The target is a DUF5666 domain-containing protein from Moraxella.

Target sequence: MSVTNAPKPTEQATIDTAQPSKVAPSEPSVFVVYSTNRRAEGNAALYTGTLNAKNGCLYIDDLLIVVTGLYVDWQNEPFWIGNNHGEKFALGDKVSVGGSQSNYDGYLANNIINIPNCKAEKVWLTIGIDKSFL

Starting nanobody, numbered sequentially along the chain: QVQLVETGGGLVQPGGSLRLSCTASGYTISNYYSNWVRQAPGKGLEWLSGIFPGSGSAYYVDSVKGRFTISRDNAKNTLYLQMNSLQPDDTAVYFCARVAPGEGKPVGFDYWGQGTQVTVSS

The predicted pose of the binder on its target:
């Protein structure tokens, strides 16, 4: 007589953990480059792309994000970036950012808080962020 | 077809106020990034303010922050610019402009209004 007494109360673990949180708790820390004087200074351009991290730094597609606007907030770990309407975005989200594209040069480098690995040829000077409207 | 029409400009004394309107037709204004820009005599275009679609987060150039307010009335499909504490340096033609959608590239304005003249002088 085989003993099939293994009480299988349920195999529900996958269902109960399907949506525990919008933000994955194991995401790596992400450093957000920002202006030493965060003001709502802007140009009229818009860029829509995907938030991602390379070497611990935040990009939209291949553009290094540089926060210049007063209404952009973030948290390095667990990472999120958001606006003043309570919306928060994670790595992999498609978002729209307002501001302007600039070259990453010596003048910019002297006016931002950065870490050595946050490098790019081009940056997005970010005055605002919202969900993608494409 | 897509059209933007500015109204509300005029002559005003220093310290005065004006409200500009920009009525959109051919599209739903709340689905696009809407902006006010101006061109002073002999100068290039200066971006002043923008309002994001959806949530309506608004942003301003430093020189007008606290004096100008951008807003949108979706029922009237109309963008506004409330301008307070006007100074002679605010004299310009004011345009509303829409940013085209575009993924993976910077996008500037695709449609503009005809402009409305604002003159600040005693």
């Amino acid at each position: 007589m085989s003993v099939t007494n293994a009480p299988k109360p349920t195999e529900q673990a996958t269902i109960d953990t399907a949506q525990p949180s919008k933000v994955a708790p194991s995401e790596p820390s992400v450093f957000v480059v920002y202006s030493t004087n965060r003001r709502a200074e802007g140009n009229a351009a818009l860029y829509t792309g995907t938030l991602n991290a390379k070497n611990g730094c935040l990009y939209i597609d291949d553009l290094l994000i540089v926060v210049t606007g007063l209404y952009v907030d973030w948290q390095n770990e667990p990472f999120w970036i958001g606006n003043n309407h309570g919306e928060k975005f994670a790595l992999g989200d498609k978002v729209s950012v307002g501001g302007s594209q600039s070259n990453y040069d010596g003048y910019l480098a002297n006016n931002i808080i950065n870490i050595p690995n946050c490098k790019a040829e081009k940056v997005w000077l970010t005055i605002g962020i919202d969900k993608s409207f494409l | 077809q897509v059209q933007l029409v500015e109204t509300g400009g005029g002559l005003v004394q220093p310290g005065g106020s004006l409200r500009l309107s920009c009525t959109a037709s051919g599209y739903t204004i709340s689905n696009y990034y809407s902006n006010w820009v101006r061109q002073a005599p002999g100068k290039g275009l200066e971006w002043l303010s923008g309002i994001f679609p959806g949530s309506g987060s608004a942003y301003y150039v430093d020189s007008v922050k606290g004096r100008f307010t951008i807003s949108r009335d979706n029922a009237k499909n109309t963008l506004y610019l409330q301008m307070n504490s006007l100074q002679p340096d605010d004299t310009a033609v004011y345009f509303c402009a829409r940013v085209a959608p575009g993924e993976g590239k910077p996008v500037g304005f695709d449609y503009w209004g005809q402009g409305t003249q604002v003159t600040v002088s005693s």

All structures and outcomes described here are computed predictions, and no binding was measured.

The first design, Y59L+V107K, is predicted to bind much more tightly than the starting nanobody. In CDR2, Tyr59 rests against the target's Tyr71 and Gly128. Leucine keeps these contacts and adds Ile127, suggesting that a branched aliphatic side chain suits this hydrophobic patch. In CDR3, residue 107 holds the target's Leu46 through a main-chain hydrogen bond, which lysine preserves. Elsewhere, the binder's Asp62 gains hydrogen bonds to the target backbone at Ala40, and its Glu103 meets the target's Thr48. Neither mutation can be credited alone, and both pass into the template, the best design so far, on which further mutations are made.

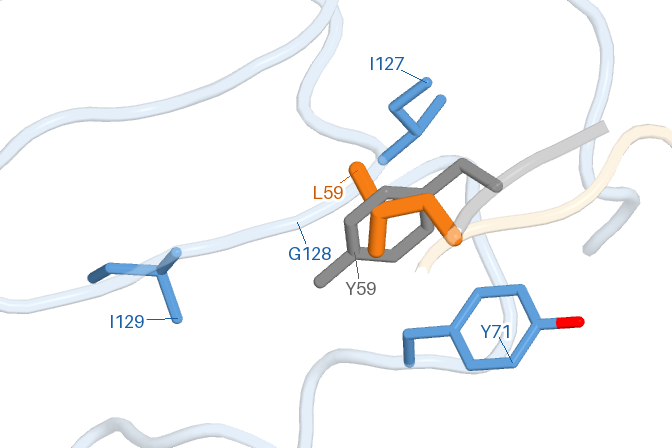
Y59L, with the old side chain in gray, the new one in orange, and target residues Tyr71, Ile127, Gly128 and Ile129 in blue. Dashes in these pictures mark polar contacts in a single prediction; only those that persist from model to model count as bonds in the text.

P53R is expected to reduce affinity sharply. Pro53 in CDR2 lies against the target's Phe133, whereas with arginine the nanobody cannot be placed reliably on the target. A long, charged side chain is probably a poor substitute for a compact ring that both supplies a nonpolar surface and restrains the loop. The template keeps proline.

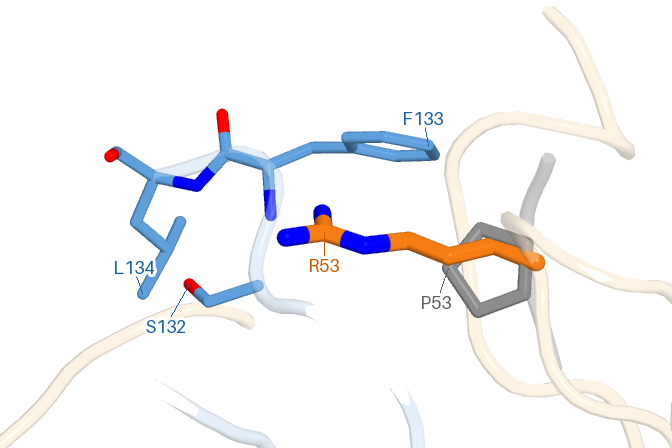
P53R beside target residues Ser132, Phe133 and Leu134.

K105M is predicted to be neutral. Lysine and methionine at this CDR3 position both only graze the target's Leu46 and Tyr47, so the positive charge appears to contribute little. The mutation is not carried forward.

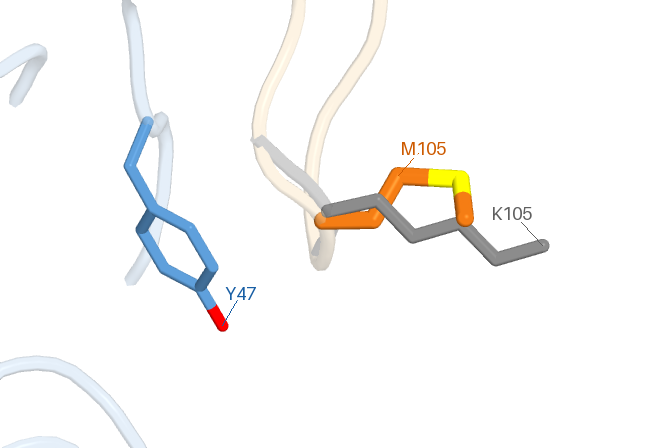
K105M next to the target's Tyr47.

The design P53L+G104I is expected to be a far weaker binder and is set aside. In the template, Pro53 contacts the target's Phe133, while Gly104 in CDR3 forms a main-chain hydrogen bond with the target's Thr48. The variant yields no dependable binding geometry. Proline and glycine have unusual backbone preferences, so either replacement could distort its loop.

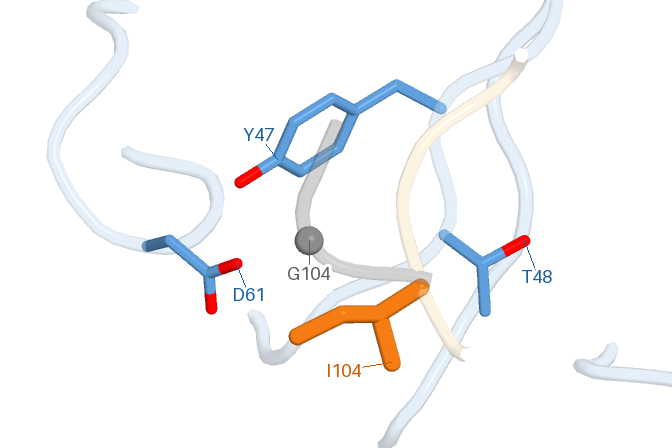
G104I laid onto the template's pose, with target residues Tyr47, Thr48 and Asp61.

P101E+F109L is expected to enhance affinity. Both positions lie in CDR3. Pro101 has no persistent contact with the target, but glutamate reaches the target's Leu134, presumably through the nonpolar stem of its side chain. Leu109 covers the target's Ala44 as phenylalanine does, so this contact does not require an aromatic ring. The gain could come from either site, and both mutations enter the template.

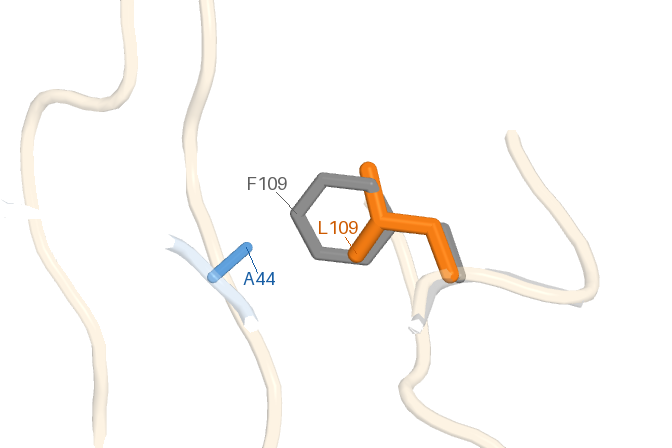
F109L with the target's Ala44.

With L59Y+L109F, which restores two starting residues, the nanobody is predicted to bind much more weakly. Tyr59 retains leucine's contacts with the target's Tyr71, Ile127 and Gly128, and even adds a hydrogen bond to the backbone of Ile129. Phe109 still meets the target's Ala44, but the binder's Phe52 loses contact with the target's Gly128. These modest changes do not readily explain so large a penalty, though they show that an added hydrogen bond need not mean a better design. Both leucines stay.

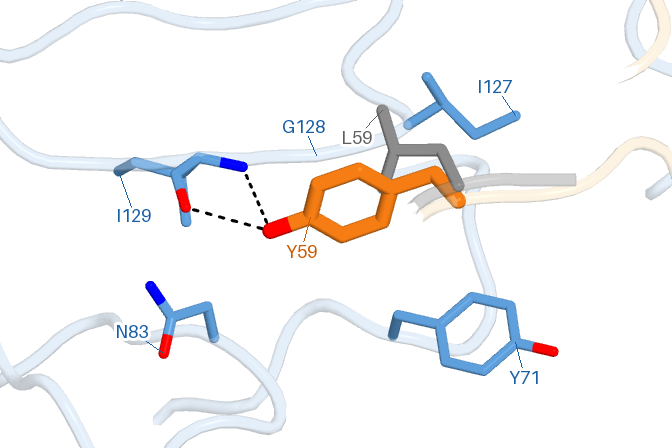
L59Y among target residues Tyr71, Asn83, Ile127, Gly128 and Ile129.

S55H+G104W is predicted to be strongly deleterious. Ser55 in CDR2 hydrogen-bonds to the target's Asp130, whereas histidine merely brushes the target's His85. The backbone of Gly104 bonds to the target's Tyr47 and Thr48, and tryptophan exchanges these bonds for glancing contact with those residues and Asp61. A new contact between the binder's Ser57 and the target's Asn83 does not compensate. Small residues may allow the close approach that the lost bonds need, although the two effects cannot be separated. The template is unchanged.

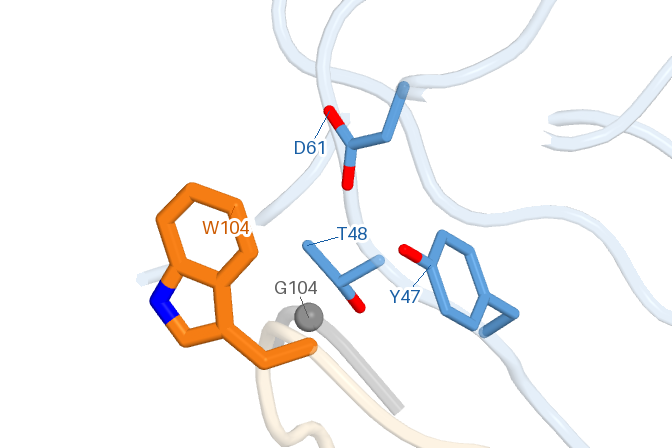
G104W near target residues Tyr47, Thr48 and Asp61.

E101D+E103F is expected to reduce affinity greatly and is not retained. The shorter Asp101 still touches the target's Leu134. Glu103 in CDR3 lies against the target's Thr48 and forms a salt bridge with its Lys94, while phenylalanine contacts Thr48, Lys94 and Leu134 but cannot pair with the charge. The binder's Gly104 also loses its hydrogen bond to the target's Tyr47. Added nonpolar contact seems not to repay the lost polar interactions, though the change at position 101 may contribute.

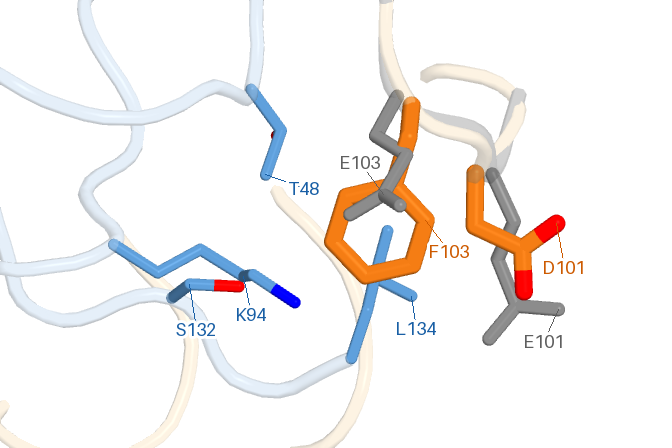
E101D+E103F with target residues Thr48, Lys94, Ser132 and Leu134.

The P106I design is expected to be a much weaker binder. Pro106 in CDR3 nestles against the target's Tyr47, Gln101 and Trp124. Isoleucine keeps the latter two but loses Tyr47, and the hydrogen bond from the binder's Gly104 to that tyrosine disappears as well. Proline rings sit well against aromatic side chains, and this one probably also holds the neighboring backbone in place. It remains in the template.

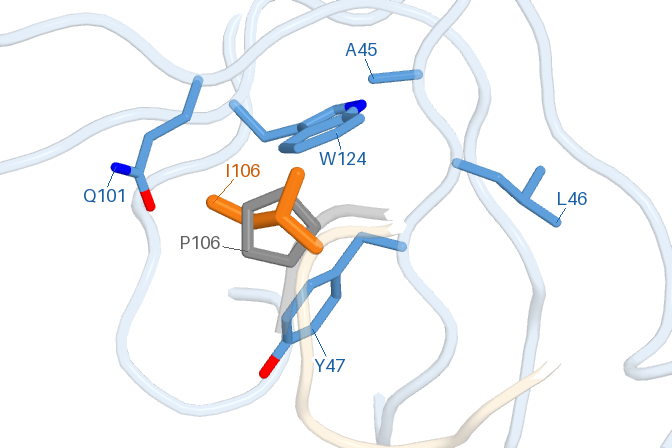
P106I among target residues Ala45, Leu46, Tyr47, Gln101 and Trp124.

N31D+K105Y is predicted to be deleterious. Asn31 in CDR1 contacts the target's Phe133, whereas aspartate makes no lasting contact, perhaps because a carboxylate prefers water to an aromatic surface. Tyr105, despite its size, only skims the target's Leu46 and Tyr47, as lysine does. The visible loss is at position 31, but tyrosine may share the cost, and neither mutation is kept.

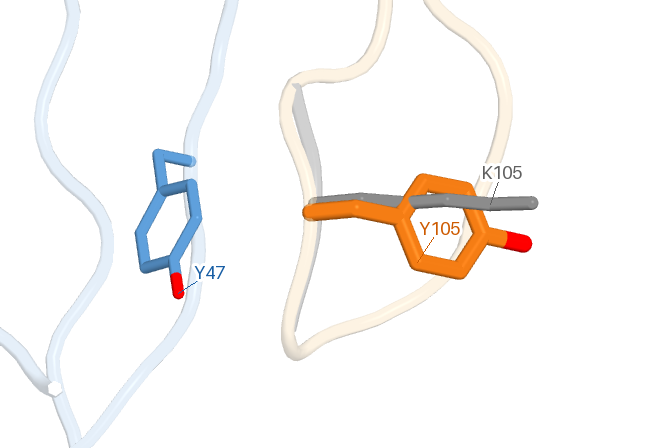
K105Y beside the target's Tyr47.

With K105E, the nanobody is predicted to bind more tightly. Glutamate makes the same marginal contact with the target's Leu46 and Tyr47 as lysine, so the contacts do not explain the gain. Because uncharged methionine is neutral here, the benefit may come from adding a negative charge that acts over a longer range. Glu105 joins the template.

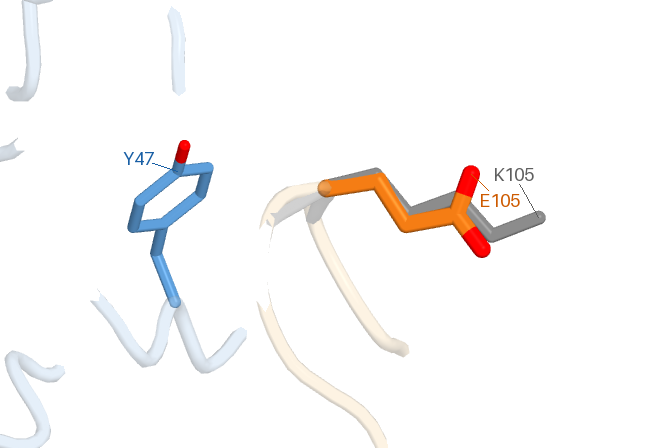
K105E beside the target's Tyr47.

L59Y+L109F, now made alongside Glu105, is again expected to reduce affinity substantially. Tyr59 touches the target's Tyr71, Ile127 and Gly128, and Phe109 the target's Ala44, just as the leucines do. The binder's Phe52 even gains contacts with the target's Val97 and Gly98. The cause is not evident from the contacts, but the repeated result supports keeping the leucines, without showing which matters more.

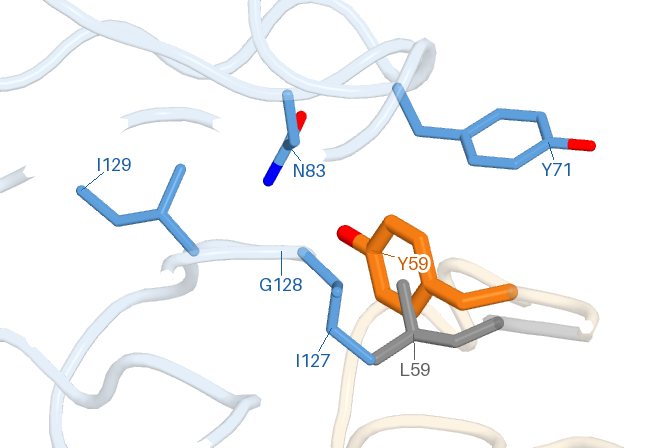
L59Y with target residues Tyr71, Asn83, Ile127, Gly128 and Ile129.

S57A is expected to leave affinity about the same. Ser57 in CDR2 hydrogen-bonds to the target's Asn83 and Asp130, while alanine, lacking the hydroxyl, rests against the target's His85 instead. The new contact may offset the loss, or the bonds may be worth little more than those serine would make with water. The template keeps serine.

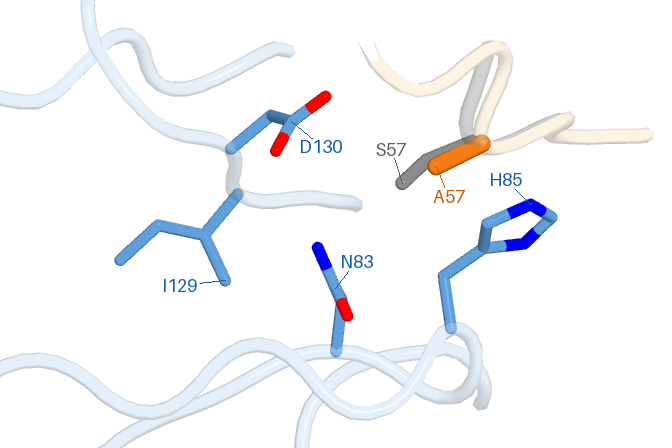
S57A near target residues Asn83, His85, Ile129 and Asp130.

F52Q+E101L is predicted to be highly deleterious and is discarded. Phe52 in CDR2 spans the target's Leu46, Ser96, Gly128, Ile129 and Asp130, and Glu101 contacts the target's Leu134. With both replaced, no reliable complex emerges. A flexible, polar glutamine is unlikely to cover these strands as a flat ring does, though a cost from Leu101 cannot be excluded.

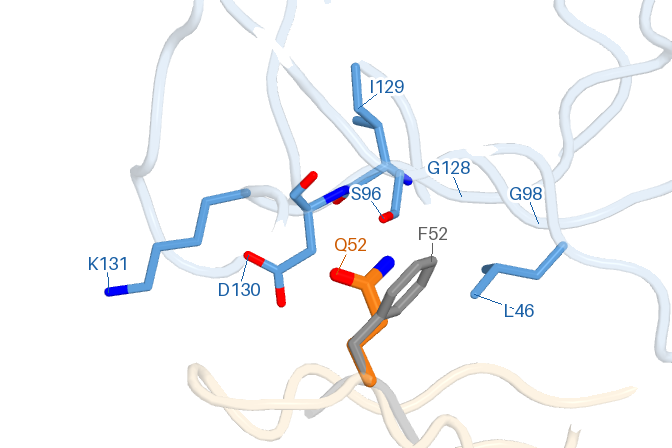
F52Q laid onto the template's pose, with target residues including Leu46, Ser96, Gly128, Ile129 and Asp130.

The F52H design is predicted to bind far more weakly. Histidine preserves a flat ring where phenylalanine covers the target's Leu46 and adjacent strands, yet the nanobody's position on the target becomes uncertain. This single mutation isolates the importance of position 52 and suggests that the site needs phenylalanine's size and hydrophobicity, beyond aromatic character alone. Phe52 is retained.

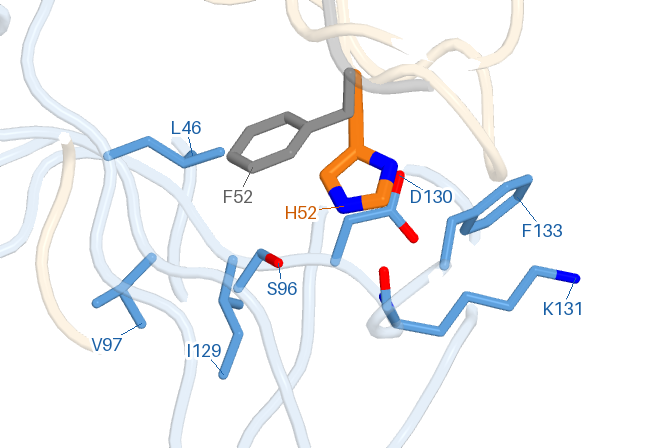
F52H laid onto the template's pose, with target residues including Leu46, Ser96, Val97, Ile129 and Asp130.

N35R+S57T is expected to give a much weaker binder. Asn35 in CDR1 scarcely reaches the target's Ala44, whereas arginine presses against it and bonds to its backbone. Thr57 trades serine's bonds to the target's Asn83 and Asp130 for contact with His85. Elsewhere, the binder's Asp62 comes close to the like-charged Glu41 of the target, its Lys65 leaves the target's Tyr71, and its Gly104 loses the bond to the target's Tyr47. Since alanine makes the same trade at position 57 without penalty, the bulky arginine may be displacing the interface, although threonine is not tested alone. Neither mutation is adopted.

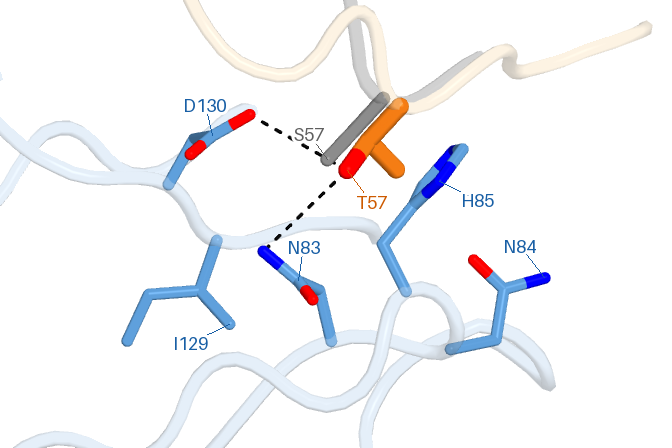
S57T among target residues Asn83, Asn84, His85, Ile129 and Asp130.

Y33I+L59M is expected to reduce affinity severely, so the template stands. Tyr33 in CDR1 lies against the target's Leu46, and Leu59 against the target's Tyr71, Ile127 and Gly128. Although both replacements are nonpolar, the variant has no well-defined placement on the target. Side-chain shape therefore seems to matter at one or both sites.

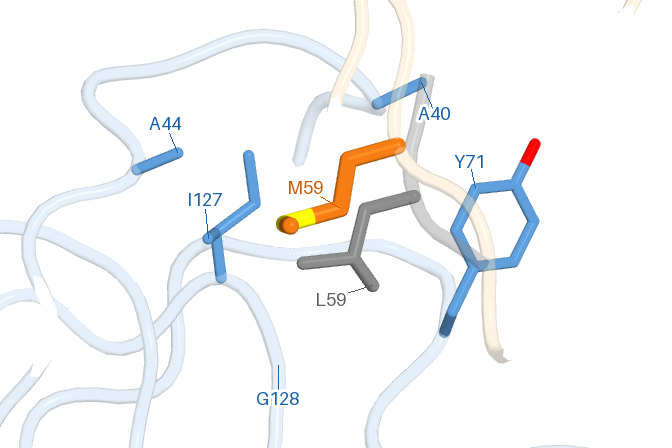
L59M with target residues Ala40, Ala44, Tyr71, Ile127 and Gly128.

The best design overall carries Y59L+P101E+K105E+V107K+F109L. It is predicted to bind much more tightly than the starting nanobody, and its interface is modeled with confidence.

Final sequence: QVQLVETGGGLVQPGGSLRLSCTASGYTISNYYSNWVRQAPGKGLEWLSGIFPGSGSALYVDSVKGRFTISRDNAKNTLYLQMNSLQPDDTAVYFCARVAEGEGEPKGLDYWGQGTQVTVSS

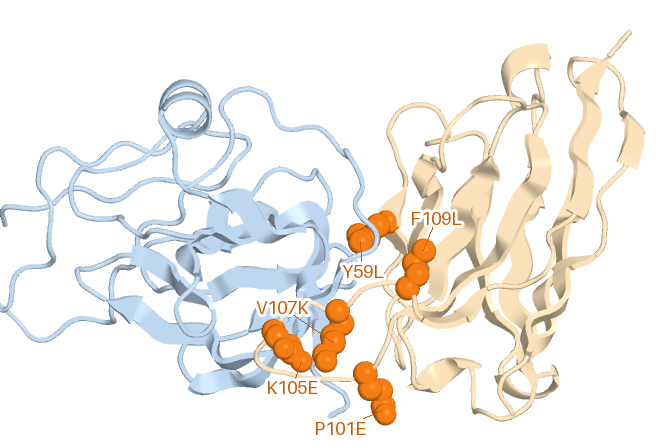
The whole final complex, with the target in pale blue, the binder in pale orange, and side chains that differ from the start as orange spheres.

Against this target, the predictions favor a binder with closely fitted nonpolar contacts. Single mutations give the clearest support to Phe52 over the target's Leu46, Ser96 and Gly128 to Asp130, to Pro53 against its Phe133, and to Pro106 against its Tyr47, Gln101 and Trp124. Paired mutations suggest keeping Tyr33 on the target's Leu46, and leucines at binder positions 59 and 109, facing the target's Tyr71 and Ile127 patch and its Ala44, respectively. The framework's Trp47 also covers the target's Ala44 and Ile127, but is never varied.

The favored polar interactions are main-chain bonds from the binder's Gly104 and Lys107 to the target strand running from Leu46 to Thr48, a salt bridge from Glu103 to the target's Lys94, and a hydrogen bond from the small Ser55 to the target's Asp130, though none is tested in isolation. Glutamate is preferred at binder position 105 and accompanies a predicted gain at 101, while position 57 tolerates alanine. The predictions disfavor a polar residue at binder position 52 and the replacement of Pro53 or Pro106. With less certainty about the individual mutations, they also disfavor bulk at positions 35, 55 and 104, an acid at 31, and loss of the charge at 103.